Student: A tryptophan on a helix stands out at this site on a GNAT family acetyltransferase from Paraprevotella. We have a 79-residue minibinder to go with it.

Target: MEKEEMIRPLGISDMDTVLRIWKTSNLQAHSFVPSGYWERNVELVRKAMSEAEVWIYESDGRIVGFVGLAGDYIAGIFVEMECRSRGIGHALLDFLKKRHRFLLLHVYEKNSRAIAFYRREGFECRDRHVEEDTGEMEWTMAWMKENIPF

Starting binder: MDKDDFKEGLLKFMADAIKFYDKYSSNKDDYNEKIKNFDKEDFISKFRKVKTKDLSYEELKEILDIFARFFRYIRFFIN

Backbone model:
């Protein structure tokens, strides 16, 4: 029958689900960061998400991904592991690209899969910095809206 | 995008940074401390510089990168 795919704002009832996705995604993608870092920050992230701009990707009534924003800054894009490679990350970014002149984010240098994804999405590496909480190298990546010639 | 359009976007991004600085520096929780390492007066000075001087596109992009580093510490609140 019909599939229902939509992007909508975070609701209060979504919070536990998005925090689970946030935690499991970071644990899987950032094994080079001690796992206690993510556990230690769950409640801080809960508070931050309740006050932030968060967009949910919903598929057939289930939350399968989300993106958090501070203005034009992407705090993170997170997709359920079993739902990856379905173009959900692209859909979330496409939604944002229609609404922003530019987008910025940071990504750990060791997260080569995420860097490859952002490059395919038109982001470029700009600035490199040691992230002081983890001691890991991070890139600033930026996407800037351009007219497509031709 | 042309330089004027980019400049307008950058000014908004910088204004957002100053607003978030005020919001999070007034809190008494732990990551407050990292935000206080940033100089609000420097942010205001750079905002004024972008608004009043004819900077190159590359200079504007460098300022964007500087302000993006501030947002990295807000990322911990959303992360």
């Amino acid at each position: 029958m019909e599939k229902e795919e939509m992007i909508r704002p975070l609701g209060i009832s979504d919070m536990d689900t998005v925090l689970r996705i946030w935690k499991t995604s970071n644990l899987q993608a950032h094994s080079f960061v001690p796992s206690g870092y993510w556990e230690r920050n769950v409640e801080l992230v809960r508070k931050a998400m309740s006050e932030a701009e968060v967009w949910i990707y919903e598929s057939d009534g289930r939350i399968v991904g989300f993106v958090g924003l501070a203005g034009d800054y992407i705090a993170g894009i997170f997709v359920e592991m079993e739902c990856r490679s379905r173009g959900i990350g692209h859909a979330l970014l496409d939604f944002l690209k229609k609404r922003h002149r530019f987008l910025l984010l940071h990504v750990y240098e060791k997260n080569s899969r995420a860097i490859a994804f952002y490059r395919r999405e038109g982001f470029e590496c700009r600035d490199r910095h040691v992230e002081e909480d983890t001691g890991e190298m991070e890139w600033t990546m930026a996407w800037m809206k351009e007219n497509i010639p031709f | 995008m042309d330089k004027d359009d980019f400049k307008e976007g950058l000014l908004k991004f910088m204004a957002d940074a100053i607003k978030f600085y005020d919001k999070y520096s007034s809190n008494k929780d732990d990551y407050n401390e990292k935000i206080k390492n940033f100089d609000k007066e420097d942010f205001i000075s750079k905002f004024r510089k972008v608004k009043t001087k004819d900077l190159s596109y590359e200079e504007l992009k460098e300022i964007l990168d500087i302000f993006a580093r501030f947002f990295r510490y807000i990322r911990f609140f959303i992360n």

Tutor: Every structure and outcome here is computed, and only experiments could confirm them.

Student: The starting binder is our baseline. In its fourth helix, Asp65 lies against the target's Asp127 and forms a salt bridge with Arg126. What does D65Q do?

Tutor: It brings a large predicted loss. Gln65 touches the target's Thr140 instead, probably giving up the charge pairing for too little in return.

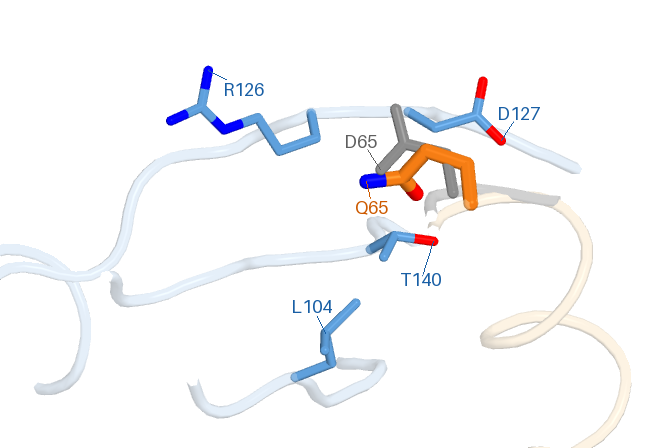
D65Q beside target Arg126, Asp127 and Thr140, with the old side chain gray, the new one orange and target residues blue. Here and below, any dashes link polar atoms that lie close in one sampled model; the description keeps to bonds found in a majority of the models.

Student: And D5H? Asp5, in the first helix, pairs with the target's Arg101.

Tutor: A loss is predicted. His5 only grazes Arg101 and Glu146, and a mostly neutral histidine is likely a poor substitute for the acid.

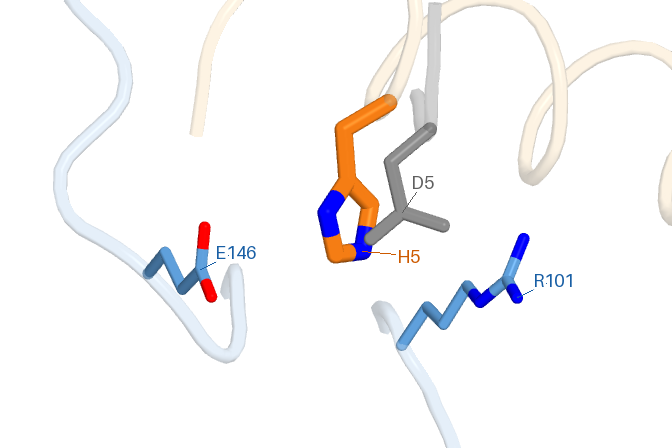
D5H with target Arg101 and Glu146.

Student: L10M alters a first-helix leucine that just brushes the target's Phe102.

Tutor: That gives a predicted loss, although Met10 rests more fully on Phe102. The binder's Met1 loses a backbone hydrogen bond, but the contacts offer no clear explanation.

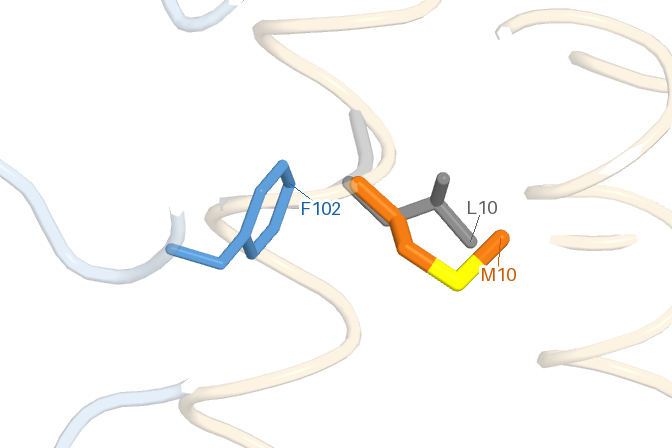
L10M with target Phe102.

Student: What about D65L, again replacing the aspartate beside the target's Arg126 and Asp127?

Tutor: A predicted gain makes this the baseline. Leu65 stays against both residues and reaches the target's Phe150. Since glutamine also removes the charge, the benefit probably comes from nonpolar packing.

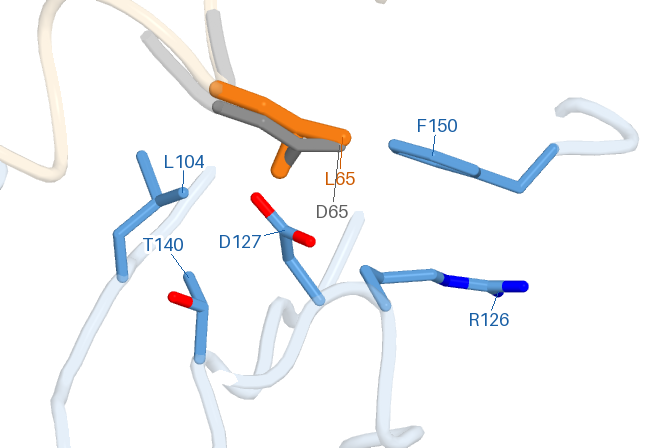
D65L with target Arg126, Asp127 and Phe150.

Student: F20Y adds a hydroxyl to a first-helix ring resting on the target's Ala70.

Tutor: The prediction is essentially unchanged, so Phe20 stays. Tyrosine keeps the same contact, and its hydroxyl apparently adds nothing.

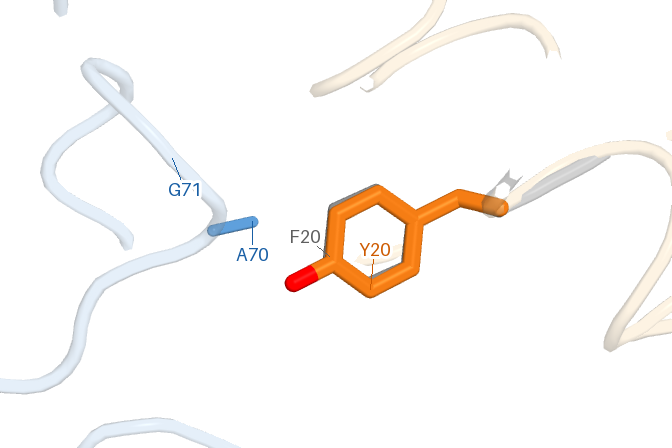
F20Y with target Ala70 and Gly71.

Student: Further along that helix, Tyr24 skims the target's Glu51. How does Y24K fare?

Tutor: It comes out as a predicted loss. Lys24 grazes the target's Leu44 rather than pairing with Glu51. The binder shifts and its Lys12 loses a salt bridge to target Asp72, which may explain the cost.

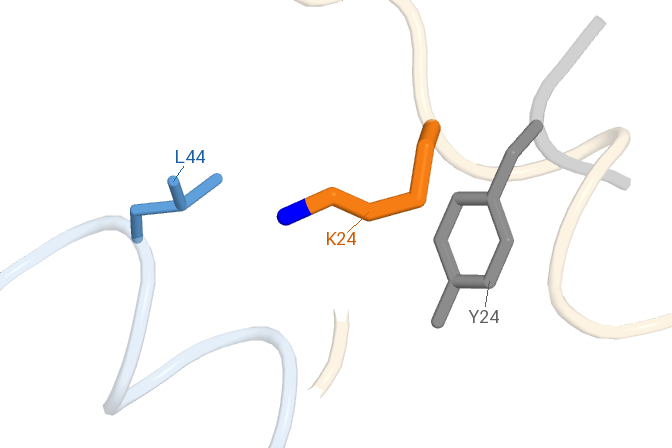
Y24K with target Leu44.

Student: Suppose we combine D5W, Y24T, F77L and I78Y. Asp5 and Tyr24 meet the target's Arg101 and Glu51. In the baseline's tail, Phe77 nestles among target Trp22, Met49 and Phe78, while Ile78 contacts Tyr37, Trp38 and Tyr108.

Tutor: The predicted loss is large. Trp5 lies on Arg101 without a salt bridge, Thr24 has no steady partner, Leu77 makes only glancing contacts, and Tyr78 moves to target Phe78. Looser tail packing may contribute, but no change is isolated.

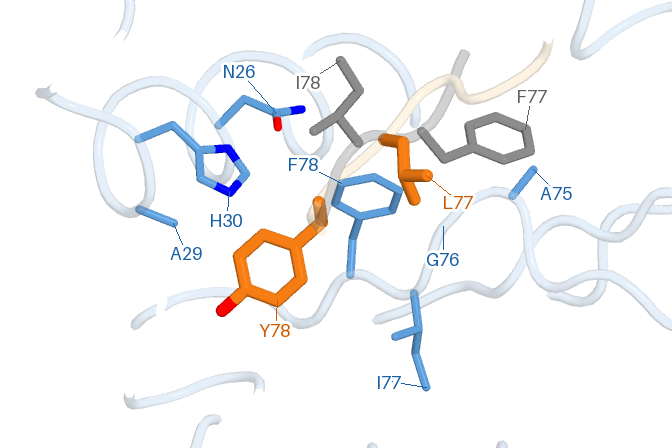
I78Y and F77L with target Asn26, His30, Ala75 and Phe78.

Student: How about F13R, I74L, F76Y and I78V? Phe13 covers the target's Asp72, Phe102 and Leu104, and Ile74 brushes Ala70. Phe76 meets target Val45 and Ala48, and Ile78 the aromatic cluster around Trp38.

Tutor: Together they produce a large predicted loss, with no reliable placement of the binder. Putting arginine on a largely nonpolar patch is one possible cause.

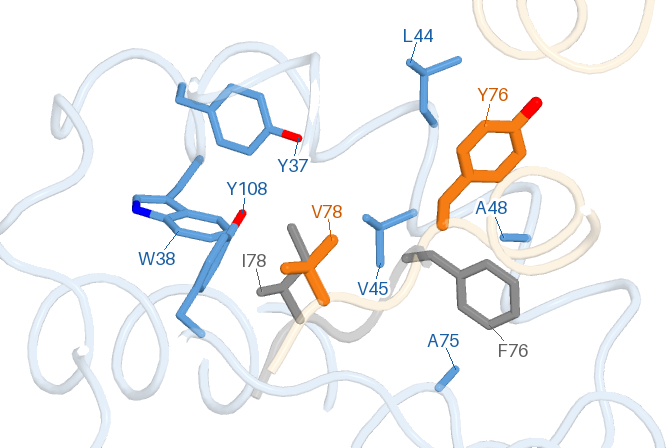
I78V and F76Y with target Tyr37, Trp38, Val45 and Ala48.

Student: Take I74T alone, where the fourth helix lightly meets the target's Ala70.

Tutor: Neither gain nor loss is predicted, and Ile74 remains. Thr74 skims the target's Ala70 and Tyr73, suggesting a peripheral position.

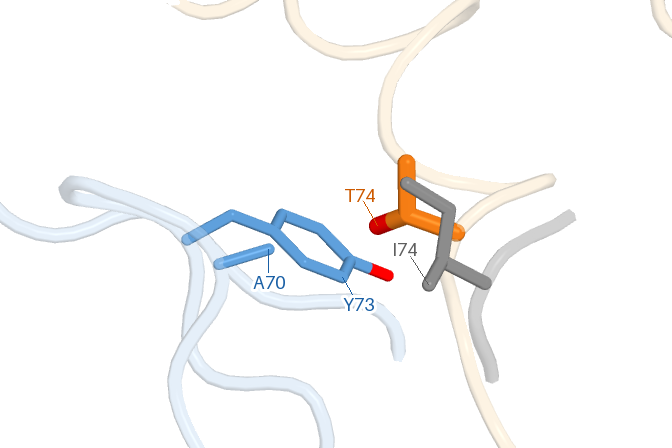
I74T with target Ala70 and Tyr73.

Student: Consider F20H, L65A, A68G and R69V. Phe20 sits on the target's Ala70 and Leu65 on Arg126, Asp127 and Phe150. Ala68 grazes target Leu104, and Arg69 lies against His129.

Tutor: This design shows a large predicted loss and cannot be placed with confidence. Smaller side chains may strip away packing, and glycine may loosen the fourth helix.

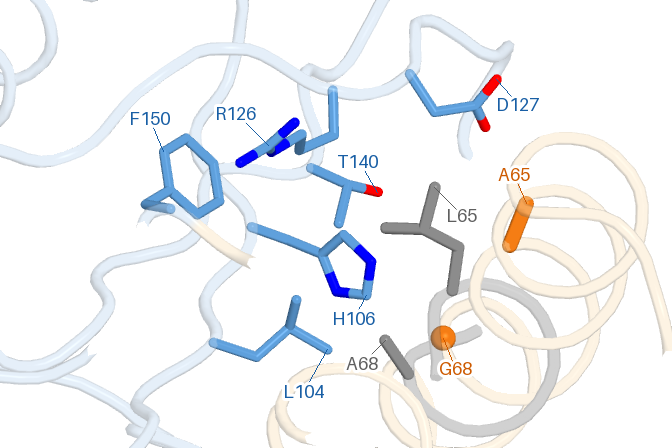
L65A and A68G with target Leu104, Arg126, Asp127 and Phe150.

Student: What of D5T, Y24W, R72K and Y73W? Besides the Arg101 and Glu51 contacts of Asp5 and Tyr24, Arg72 pairs with the target's Glu132 and Glu138, and the binder's Tyr73 hydrogen-bonds to Glu132.

Tutor: Expect a large predicted loss. Trp24 settles on the target's Lys47, Ala48 and Glu51, but Thr5, Lys72 and Trp73 make only faint contacts. The missing salt bridges and hydrogen bond plausibly outweigh that packing.

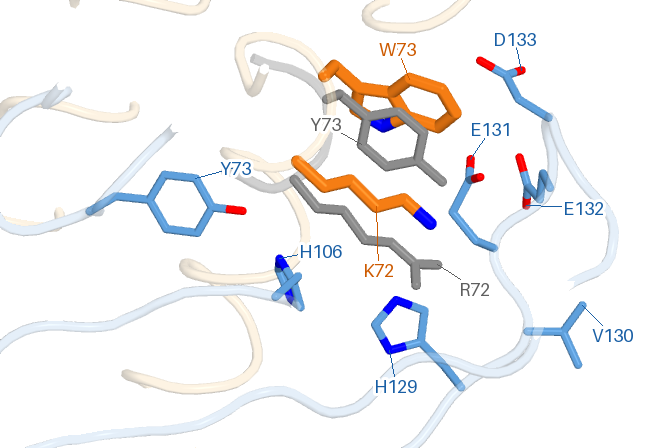
R72K and Y73W with target His106, His129, Glu132 and Asp133.

Student: Another design has L10F, F13I, R69L and R72V. Leu10 and Phe13 share the target's Phe102, Arg69 touches His129, and Arg72 binds the two glutamates.

Tutor: There is a large predicted loss, and the binder's position becomes uncertain. Removing both arginines near an acidic surface could matter, as could losing the Phe13 ring.

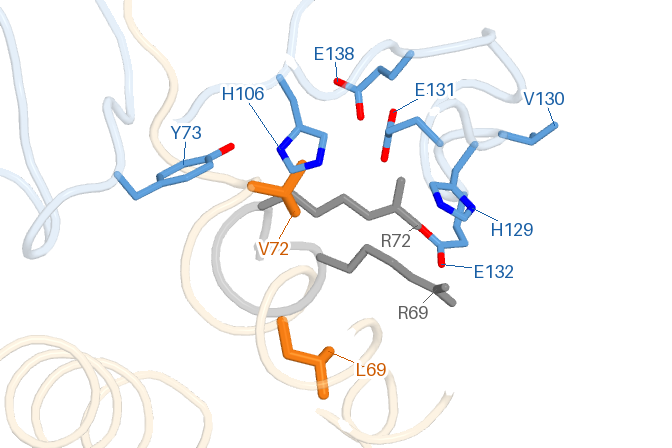
R72V and R69L with target His129, Glu132 and Glu138.

Student: And F6W, K12R, I74K and I78V? Phe6 rests on the target's Phe102 and Met144, Lys12 pairs with Asp72, Ile74 brushes Ala70, and Ile78 lies by Trp38.

Tutor: These add up to a large predicted loss. Trp6 keeps its partners, Lys74 leans on Ala70, and Val78 moves to target Asn26. Arg12 trades the salt bridge for a spot near target Arg101, where repulsion may contribute.

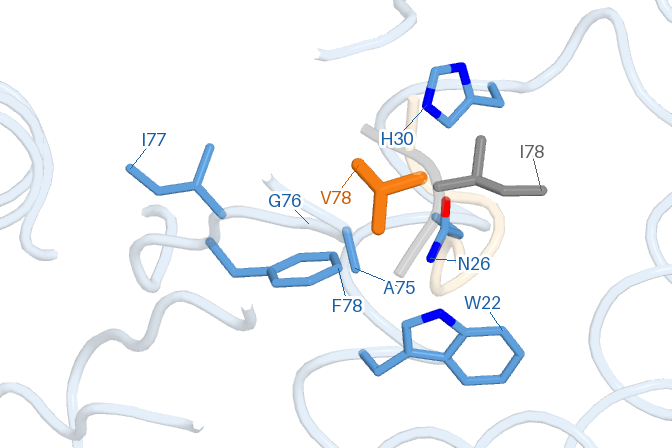
I78V with target Trp22, Asn26 and His30.

Student: Then K61N, A68L, R69V and F77M. Lys61 hydrogen-bonds to the backbone of target Phe150, Ala68 and Arg69 lie by Leu104 and His129, and Phe77 occupies the Trp22 pocket.

Tutor: The result is a large predicted loss. Leu68 presses on the target's Tyr73 and Leu104, but Asn61 merely grazes Arg126, Val69 has no steady contact, and Met77 keeps only Trp22. Vacating much of the pocket is a plausible factor.

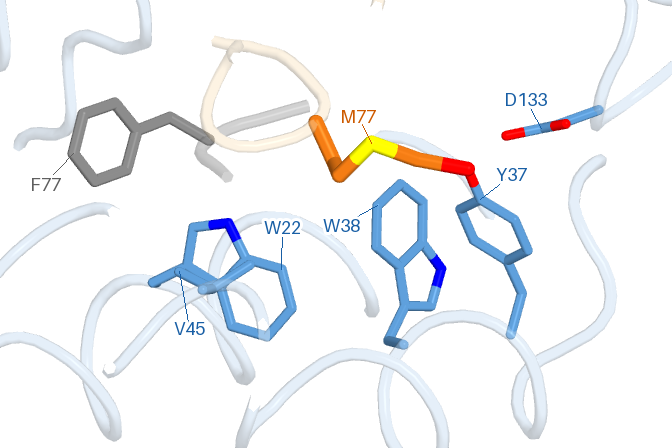
F77M with target Trp22, Tyr37, Trp38 and Val45.

Student: What happens with L65F, A68V, F76Q and F77L? Leu65 and Ala68 face the target's Arg126 and Leu104, while the two phenylalanines cover Val45, Ala48 and the Trp22 pocket.

Tutor: They give a predicted loss. Phe65 and Val68 both reach target Thr140, and Gln76 hydrogen-bonds to Tyr37 and Asp133. Leu77 only skims the target's Leu44 and Ala48, so lost aromatic packing may outweigh those additions.

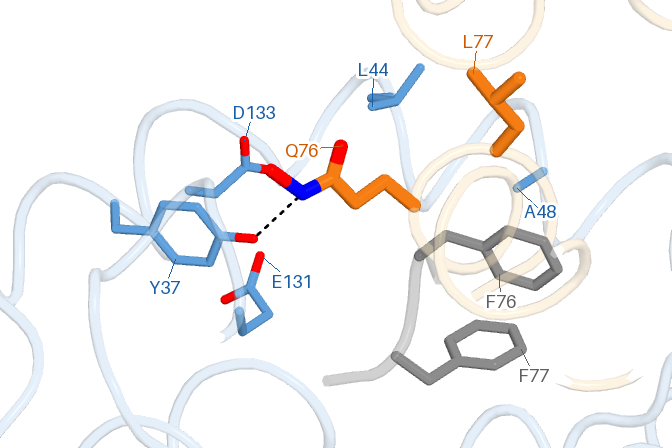
F77L and F76Q with target Tyr37, Leu44, Ala48 and Asp133.

Student: How do D30L, K61E, R75Q and I78V fare? Asp30, in a loop, has no steady partner, and Lys61 meets the target's Phe150. Arg75 pairs with target Glu131 and Asp133, and Ile78 contacts Tyr37, Trp38 and Tyr108.

Tutor: With a predicted gain, this becomes the baseline. Leu30 lies on the target's Lys47 and Glu51, Glu61 forms a salt bridge with Arg126, and Gln75 touches Ala70 and Ala75. Val78 keeps Trp38 and Tyr108 and makes a backbone hydrogen bond with Ala75. Added packing and charge pairing may both help, but no single change earns the credit, and I78V also appears in losing designs.

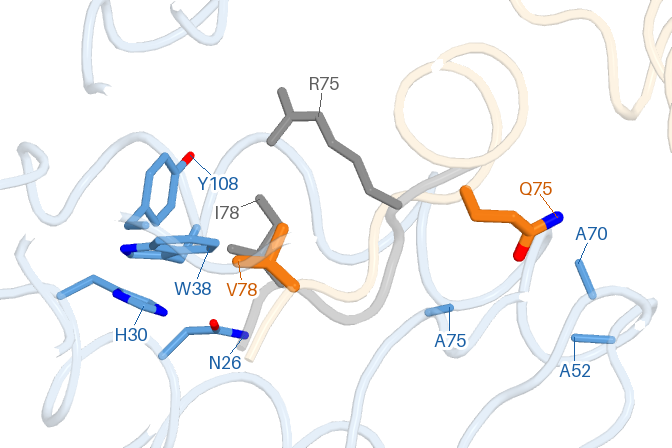
I78V and R75Q with target Trp38, Ala70, Ala75 and Tyr108.

Student: Which design is best overall?

Tutor: That one, carrying D30L, K61E, D65L, R75Q and I78V. It shows a large predicted gain over the start, with a confidently modelled interface.

Final binder: MDKDDFKEGLLKFMADAIKFYDKYSSNKDLYNEKIKNFDKEDFISKFRKVKTKDLSYEELEEILLIFARFFRYIQFFVN

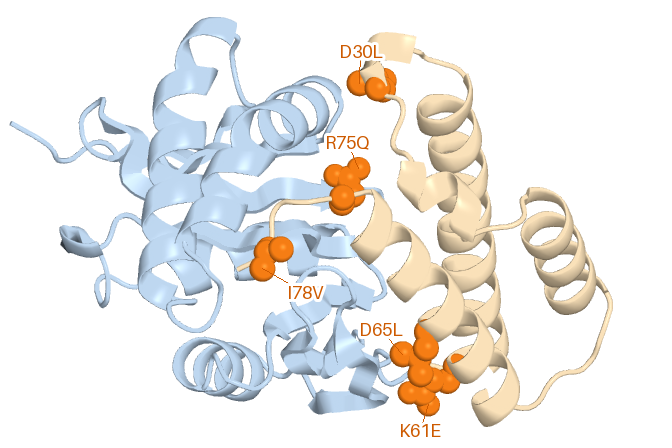
The final complex, target pale blue and binder pale orange, with side chains that differ from the start as orange spheres.

Student: So what does this target want?

Tutor: The predictions favor nonpolar packing bordered by matched charges. Single changes support leucine at binder position 65, near target Asp127, and aspartate at 5, facing Arg101. They argue against Gln65, His5, Met10 and Lys24, while Tyr20 and Thr74 are tolerated.

The rest is inferred from contacts and combined changes. The binder's Phe6, Phe13 and Leu64 cover the target's Phe102 patch. In the tail, phenylalanines at 76 and 77 and a branched nonpolar residue at 78 suit the site around target Trp22 and Trp38. The binder's Lys12, Glu61 and Arg72 pair with target Asp72, Arg126 and Glu138, respectively. The predictions discourage replacing Phe13, Arg72 or Phe77, and bringing positive charge near the target's Arg101.